# A nanobody against a CdiI C-terminal domain protein

The surface this nanobody covers is a hydrophobic patch of β-strands, bordered by acidic residues in a helix and a long loop. It belongs to a CdiI C-terminal domain-containing protein from Gammaproteobacteria. All structures and changes in binding described here are computed, not measured.

Target sequence: MYKFNLTENGMGSIQIDDFKEFFESDLSYWSKEMYEAHWLKASEEVEAGNSVSFITSITEPDSSNFIRSWSCYSINGELIFQERILFLDDLESSFNLKEPHKNIESYESVSEDGDKISEWLTRA

Starting nanobody: EVQLVESGGGQVETGGSLRLSCQASGSLDNYKRFAWFRQRPGKEREFVATIRIVDNAITYGSSVKGRFTISRDNAKSTVYLQMNSLKPEDTAVYYCYAKLRTRESWGQGTQVTVSS

Predicted starting complex, target first:
């Protein structure tokens, strides 16, 4: 089980089973309602078996180089969450504003130097 | 284990210059990206500059473009931020950031104070 929450002043949280983490959402570009609509759509895609990015902070993409997100990978009946700063020039294509949940990097559990990447699991 | 150690902060007058250093563990070629962020008291962390290691692609935040220069020295495993034409609004704690593939690491921060 996982859940995202956001207050009117931009203080947010993610809960994954017993794990809880806080974040700050920039409200200068997306409103609270836009974050919540995005999270709802992304959750629908997770239920359909797709891996998604849950964007937690975004500013105007044409003037910004990065976003903050929790990537959620749907693999073998499990959901694997990894917190990311996503630099927009690391994407293979332009930032997808119409389907923001699709702005996701490939899943990796171990970095190139062999260190484990922090992740949190729950059942799909 | 990634270790990032910033240095070079301090106090300087408006119009002055400082050079920040971020020494990283291991060869810089093992990293995907380095970046500098800064944080004023009570404010969110703000993007300053980034360098992608594979091709040296560099991007600057709009408030520092033309005044700040990010660079690297592979032999010293160090990334630099040269800060010129400093303004009081550049006063902040500056953080080095590194990304290997998806793993992120932050330095402890170094204070830069620009007096009027």
């Amino acid at each position: 089980m996982y859940k995202f929450n956001l207050t009117e002043n931009g203080m947010g949280s993610i809960q994954i089973d017993d794990f809880k983490e806080f974040f700050e959402s920039d409200l200068s570009y997306w409103s609270k309602e836009m974050y919540e609509a995005h999270w709802l759509k992304a959750s629908e895609e997770v239920e359909a078996g797709n891996s998604v990015s849950f964007i937690t902070s975004i500013t105007e993409p044409d003037s910004s180089n990065f976003i903050r997100s929790w990537s959620c990978y749907s693999i073998n009946g499990e959901l694997i969450f990894q917190e990311r700063i996503l630099f927009l020039d690391d994407l293979e294509s332009s930032f997808n504003l119409k389907e923001p949940h699709k702005n996701i990097e490939s899943y990796e559990s171990v970095s190139e130097d062999g260190d484990k990447i922090s992740e949190w699991l729950t059942r799909a | 284990e990634v270790q990032l150690v910033e240095s070079g902060g301090g106090q300087v007058e408006t119009g002055g210059s400082l050079r920040l250093s971020c020494q990283a563990s291991g060869s810089l070629d093992n990293y995907k990206r380095f970046a500098w962020f800064r944080q004023r008291p009570g404010k969110e962390r703000e993007f300053v500059a980034t360098i992608r290691i594979v091709d040296n692609a560099i991007t600057y935040g709009s408030s520092v473009k033309g005044r700040f220069t990010i660079s690297r020295d592979n032999a010293k495993s160090t990334v630099y931020l040269q800060m010129n034409s400093l303004k009081p609004e550049d006063t902040a704690v500056y953080y080095c950031y590194a990304k290997l593939r998806t793993r992120e690491s932050w330095g402890q921060g170094t204070q830069v104070t620009v007096s009027s």

Numbering is sequential along each chain, with no antibody scheme. At the start, binder F37, F47, T50, Y97 and W106 cover target F66, I85 and F87, while basic residues in CDR1 and CDR3 pair with the acidic border. Each step mutates the reference, meaning the best design so far, and is compared with it.

## Step 1: E104Q

E104Q, in CDR3, gives a better predicted binder and becomes the reference. Glutamine keeps the hydrogen bond to the backbone of target I85 and also rests against target R84. Binder K99 gains a salt bridge to target D90 and binder R103 a backbone hydrogen bond to target E108, although binder R101 leaves target E112. Removing a negative charge probably suits this acidic region.

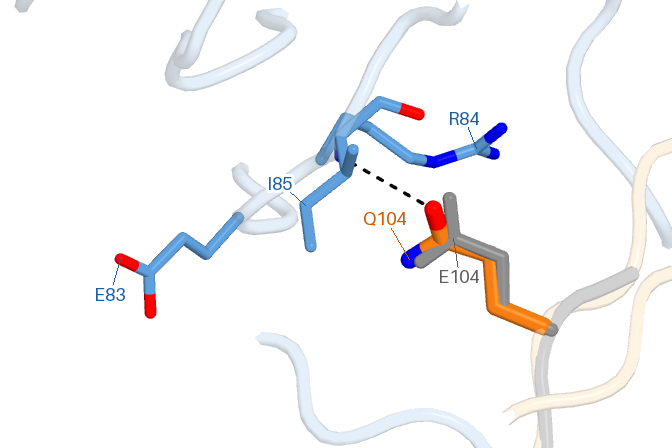
E104Q near target E83, R84 and I85, with the old binder laid onto the new pose, the old side chain gray, the new one orange and target residues blue. Each close-up shows one of several predicted models, with close polar atoms joined by dashes; some don't hold up in repeat predictions, and the text doesn't count them.

## Step 2: A35V

A35V, in CDR1, underperforms in silico. Alanine only grazes target F87, whereas valine presses against it. However, framework E44 and R45 lose contacts with target F23, E24 and R68, suggesting that the added bulk keeps the framework from seating fully.

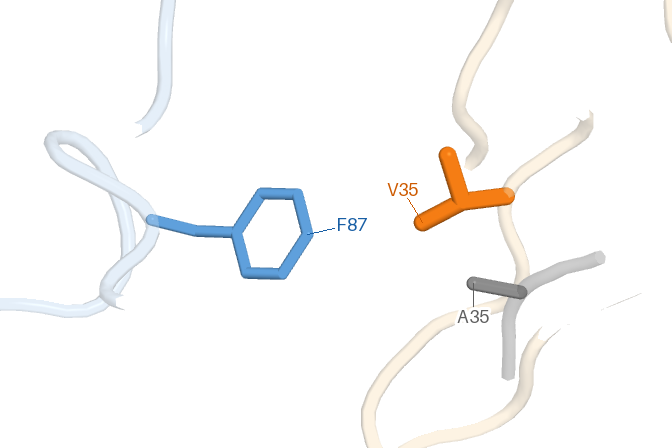
A35V beside target F87.

## Step 3: K99S

With K99S in CDR3, predicted affinity is lower. Lysine forms salt bridges with target D90 and E105, while the short, neutral serine finds no lasting partner. Binder T102 and R103 also lose hydrogen bonds to target E108, so the lysine may help position the loop.

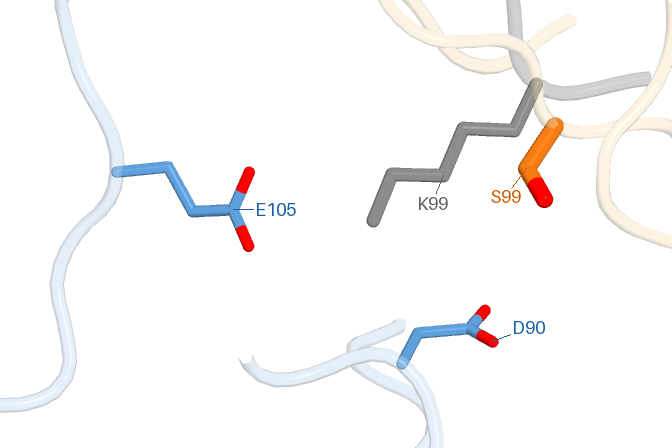
K99S with target D90 and E105.

## Step 4: Q104Y

Q104Y is predicted to be severely damaging. Glutamine fits against target R84 and bonds to the I85 backbone, but the tyrosine variant cannot be placed reliably on the target. An aromatic ring may be too large beside this strand.

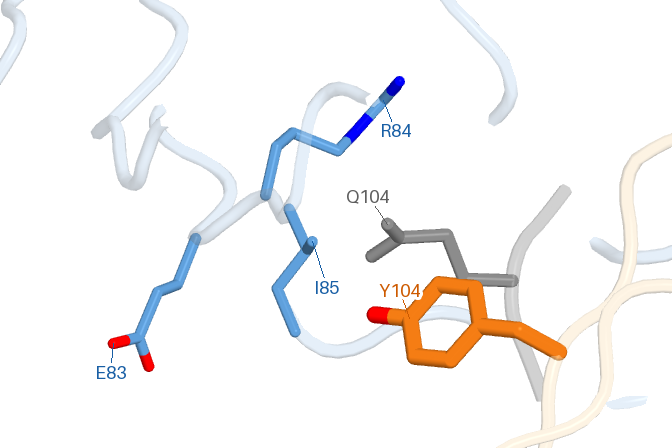
Q104Y with target E83, R84 and I85.

## Step 5: R33L and T50N

R33L in CDR1 and T50N in CDR2 together make a much poorer predicted binder. Both original residues touch target F87, and the arginine also pairs with target D89 and D90. The new pose is uncertain. Leucine cannot form those salt bridges, and asparagine may suit the aromatic ring less well, but their effects cannot be separated.

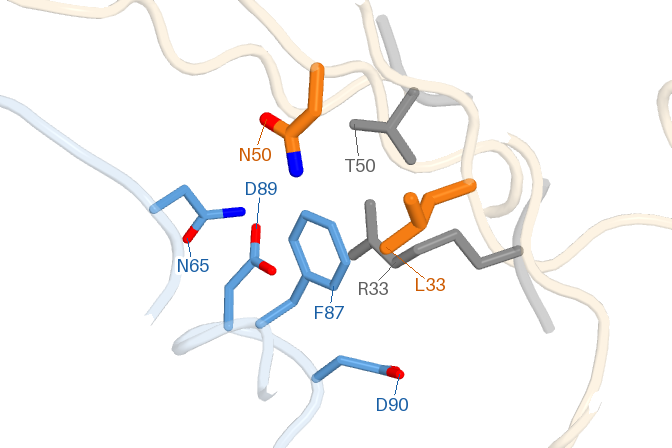
R33L and T50N with target N65, F87, D89 and D90.

## Step 6: K32Y

K32Y, in CDR1, sharply lowers predicted affinity. Lysine lies against target D90, and no dependable pose emerges with tyrosine. A flexible, positive side chain plausibly suits that aspartate better than a neutral ring.

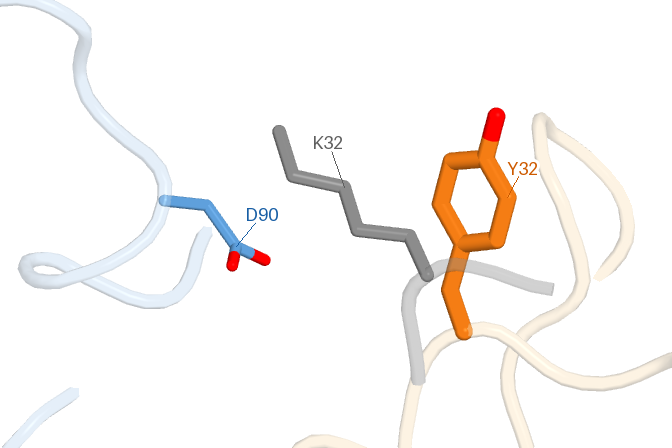
K32Y beside target D90.

## Step 7: K99E and L100I

The CDR3 pair K99E and L100I underperforms badly in silico. In the reference, K99 bridges target D90 and E105, while L100 has no persistent contact. The variant's placement is unresolved. Repulsion between glutamate and the two target acids is a likely contributor, though this step does not isolate it.

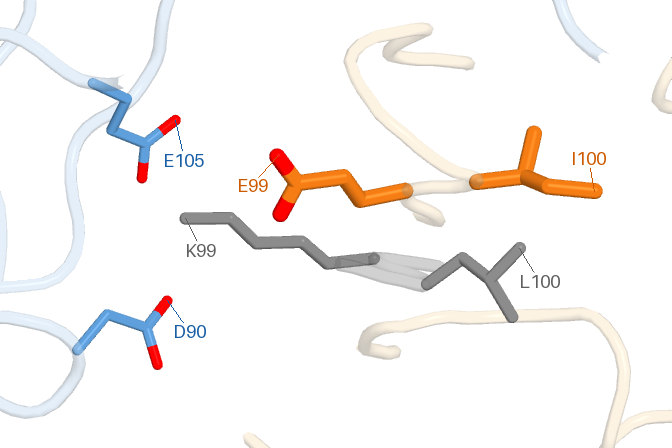
K99E and L100I with target D90 and E105.

## Step 8: T50L and R52M

Combining T50L and R52M in CDR2 is predicted to be highly damaging. Threonine contacts target F87, and arginine holds target D89 through a salt bridge and a hydrogen bond to its backbone. The variant has no trustworthy pose. Crowding by leucine, the loss of charge with methionine, or both could be responsible.

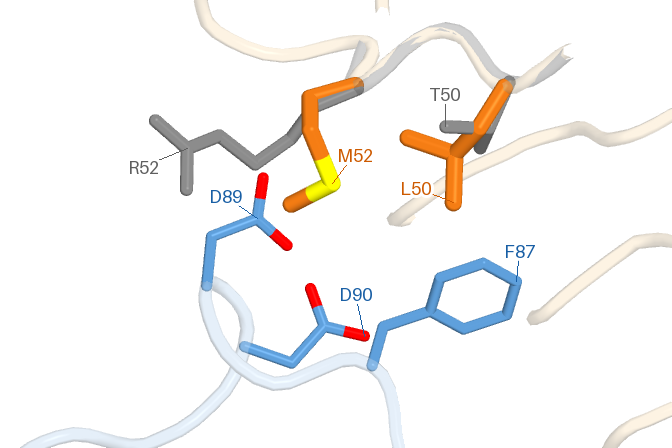
T50L and R52M, laid onto the earlier design's pose, with target F87, D89 and D90.

## Step 9: Y97R and S105A

With Y97R and S105A in CDR3, predicted affinity is far lower. The tyrosine lies on target F87, while the serine has no regular partner. The new contacts are uncertain, but arginine would bring charge onto the hydrophobic patch, which may be costly. A contribution from S105A cannot be excluded.

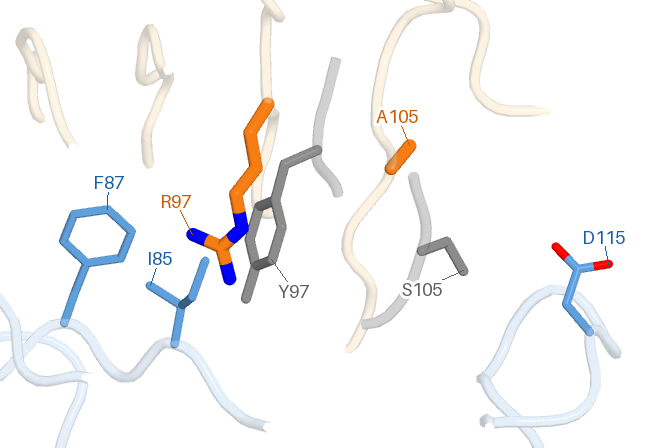
Y97R and S105A with target I85, F87 and D115.

## Step 10: K32Y and R103N

K32Y combined with R103N in CDR3 gives a poorer predicted binder. The original lysine touches target D90, and the arginine lies along target E108, bonding to it through its own backbone. The loss is milder than with K32Y alone, so R103N may partly compensate, but the pose is too uncertain to show how.

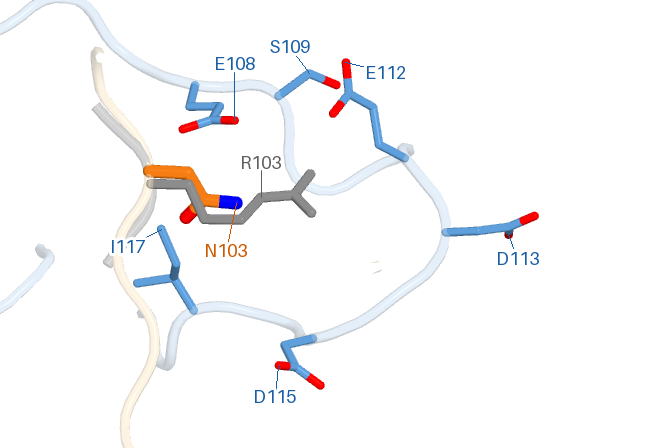
R103N, laid onto the earlier design's pose, with target E108, S109, E112, D113, D115 and I117.

## Step 11: A57S

A57S, in CDR2, outperforms the reference in silico and is carried forward with E104Q. Neither alanine nor serine makes a stable target contact. Elsewhere, binder R101 gains a salt bridge to target E108, and binder W106 meets target I117. The effect appears indirect, with no local contact to explain it.

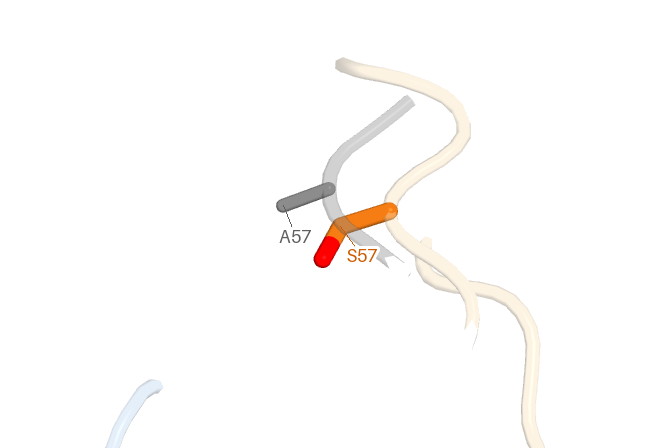
A57S, with no target residue close enough to draw.

## Step 12: Y97R and R103P

Y97R paired with R103P yields a far poorer predicted binder. The tyrosine covers target F87, and the original R103 hydrogen-bonds to target E108 and S111. No reliable pose remains. Proline lacks a backbone NH and may distort CDR3, while Y97R may again disfavor the hydrophobic patch. Neither mutation is tested alone.

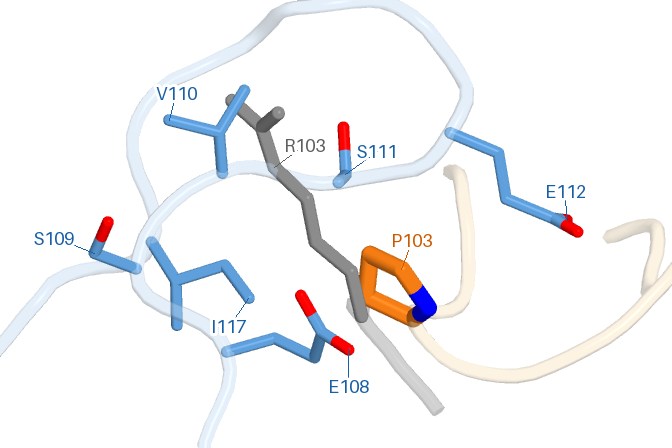
R103P with target E108, S109, V110, S111, E112 and I117.

## Step 13: T102V

T102V, in CDR3, is predicted to be strongly damaging. Threonine hydrogen-bonds to target R84, S106 and E108 and touches target E105. Valine instead sits against target E108 and I117, with a backbone bond to target E112, and binder K99 loses its bridge to target D90. Since the two side chains are similar in shape, the missing hydroxyl probably drives the rearrangement.

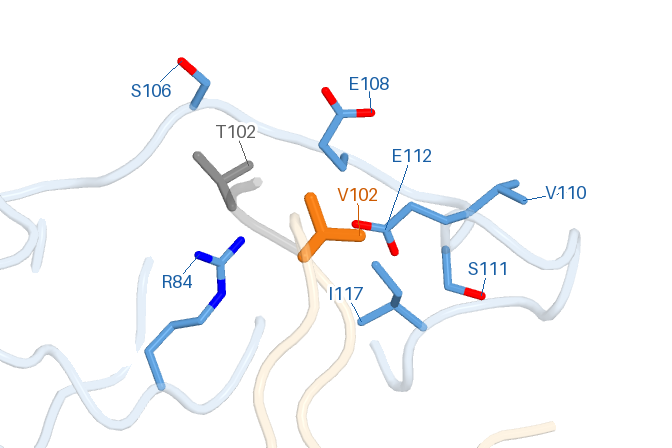
T102V with target R84, S106, E108, V110, S111, E112 and I117.

## Step 14: K32P

K32P underperforms by a wide margin in silico. It replaces the lysine resting on target D90, and the resulting complex is poorly defined. Proline may strain CDR1, but the similar result with tyrosine points to a need for lysine's charge or flexible reach.

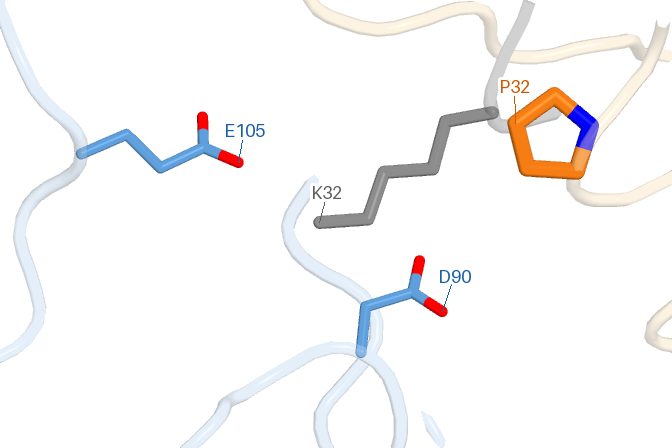
K32P with target D90 and E105.

## Step 15: Q104W

With Q104W, predicted affinity is much lower. Tryptophan contacts target R84 and I117 but gives up glutamine's bond to the I85 backbone. The pose shifts, and binder K99 and R101 lose salt bridges to target D90 and E108, respectively. Together with Q104Y, this suggests that the site needs a slender polar side chain.

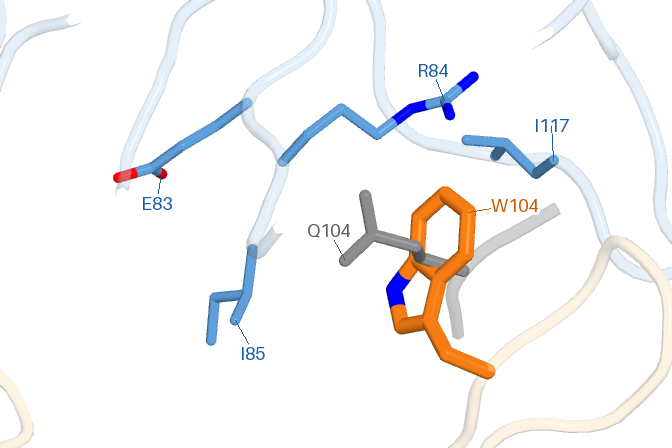
Q104W with target E83, R84, I85 and I117.

## Step 16: V54I and L100I

V54I in CDR2 and L100I in CDR3 are jointly predicted to be advantageous, and both enter the reference. Before and after, binder position 54 has no consistent contact and position 100 merely brushes target E108. Elsewhere, binder T102 loses a hydrogen bond to target E108, binder W106 leaves target I117, and binder K99 approaches the like-charged target R84. These contacts do not explain the gain, and neither mutation can be credited alone.

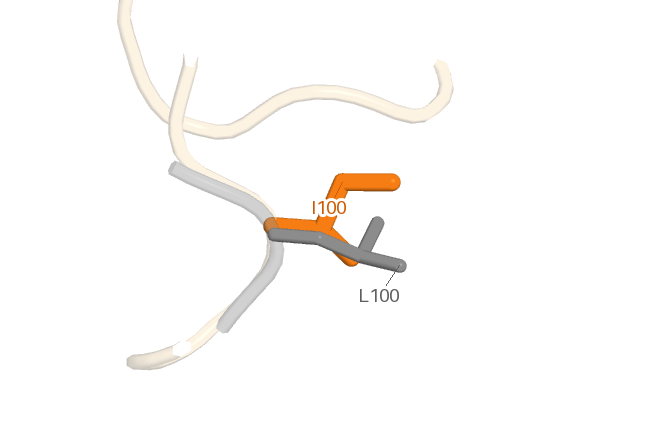
L100I, with no target residue close enough to draw.

## Step 17: T59I

T59I, in CDR2, is predicted to be tolerated, with essentially no change, and is not carried forward. Threonine and isoleucine both lean on target N65, so the hydroxyl seems dispensable here.

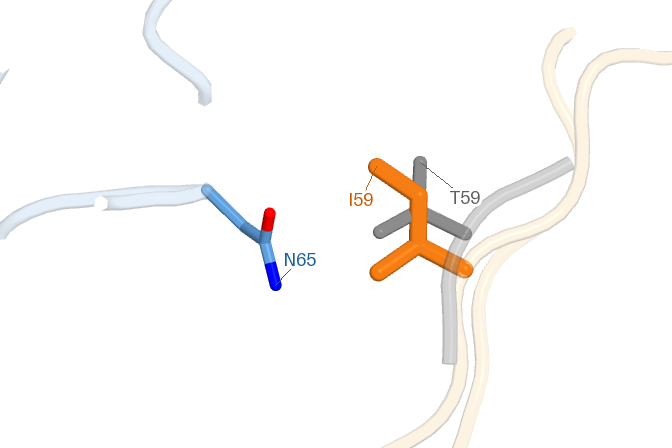
T59I beside target N65.

## Step 18: T102K

T102K makes a much poorer predicted binder. Lysine keeps the backbone bond to target R84 and contacts target S106 and E108. It lacks threonine's bond to the S106 backbone and its contact with target E105, and binder R103 loses its backbone bond to E108. As with valine, the loop appears to need threonine's short hydroxyl-bearing side chain, which added charge does not replace.

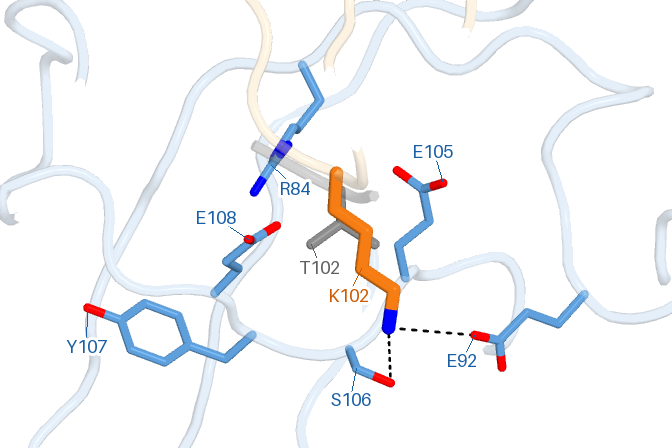
T102K with target R84, E92, E105, S106, Y107 and E108.

## Step 19: K99L and R101G

Together, K99L and R101G in CDR3 greatly lower predicted affinity. Lysine's salt bridges to target D90 and E105 disappear, as does arginine's to target E108. Leucine scarcely reaches D90, and glycine has no lasting contact. Lost charge pairing is the likely cause, consistent with K99S, although each mutation's share is unknown.

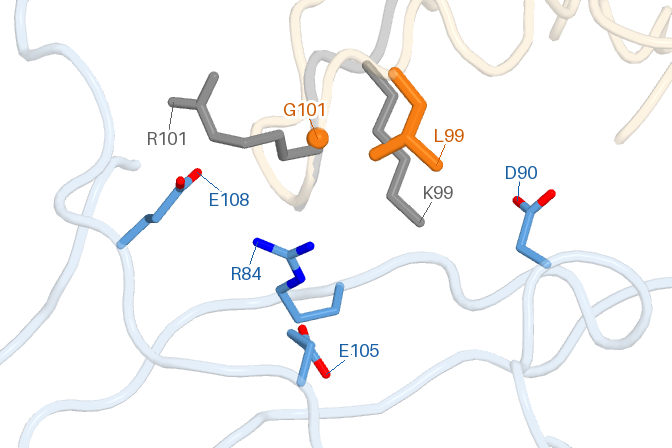
K99L and R101G with target R84, D90, E105 and E108.

## The final design: V54I, A57S, L100I and E104Q

The best design overall is the reference from step 16. It far outperforms the starting nanobody in silico, and its interface is predicted with confidence.

Final nanobody: EVQLVESGGGQVETGGSLRLSCQASGSLDNYKRFAWFRQRPGKEREFVATIRIIDNSITYGSSVKGRFTISRDNAKSTVYLQMNSLKPEDTAVYYCYAKIRTRQSWGQGTQVTVSS

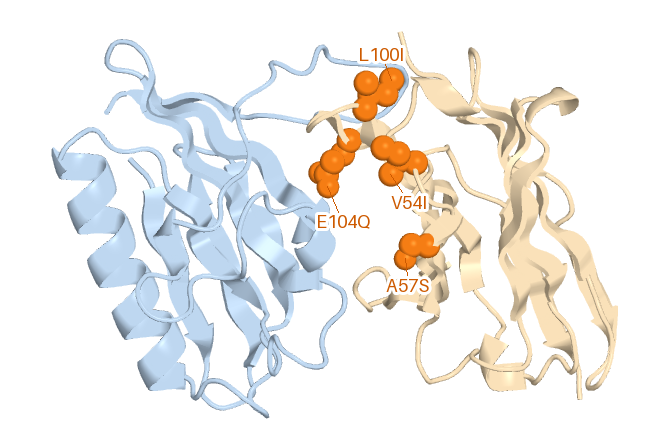
The whole final complex, with the target pale blue, the binder pale orange and the side chains that differ from the start as orange spheres.

## What the predictions favor

The predictions favor an uncharged, closely fitted center. Binder F37, Y97 and W106 cover target I85 and F87 with aromatic rings, binder T50 adjoins F87, and binder F47 covers target F66. Extra bulk at binder position 35 is disfavored, as are both combinations containing Y97R.

Around that center, they favor long, positive side chains: binder K32, R33 and R52 by target D89 and D90, K99 between target D90 and E105, and R101 by target E108. The evidence is clearest for K32 and K99, which are mutated singly.

In CDR3, the preference is for modestly sized, neutral side chains that hydrogen-bond to the target backbone, namely threonine at 102 and glutamine at 104. Conservative mutations outside the main contacts can also help, for reasons the contacts leave unclear. The changes to avoid are removing positive charge at 32 or 99, replacing the hydroxyl at 102, and placing an aromatic ring at 104.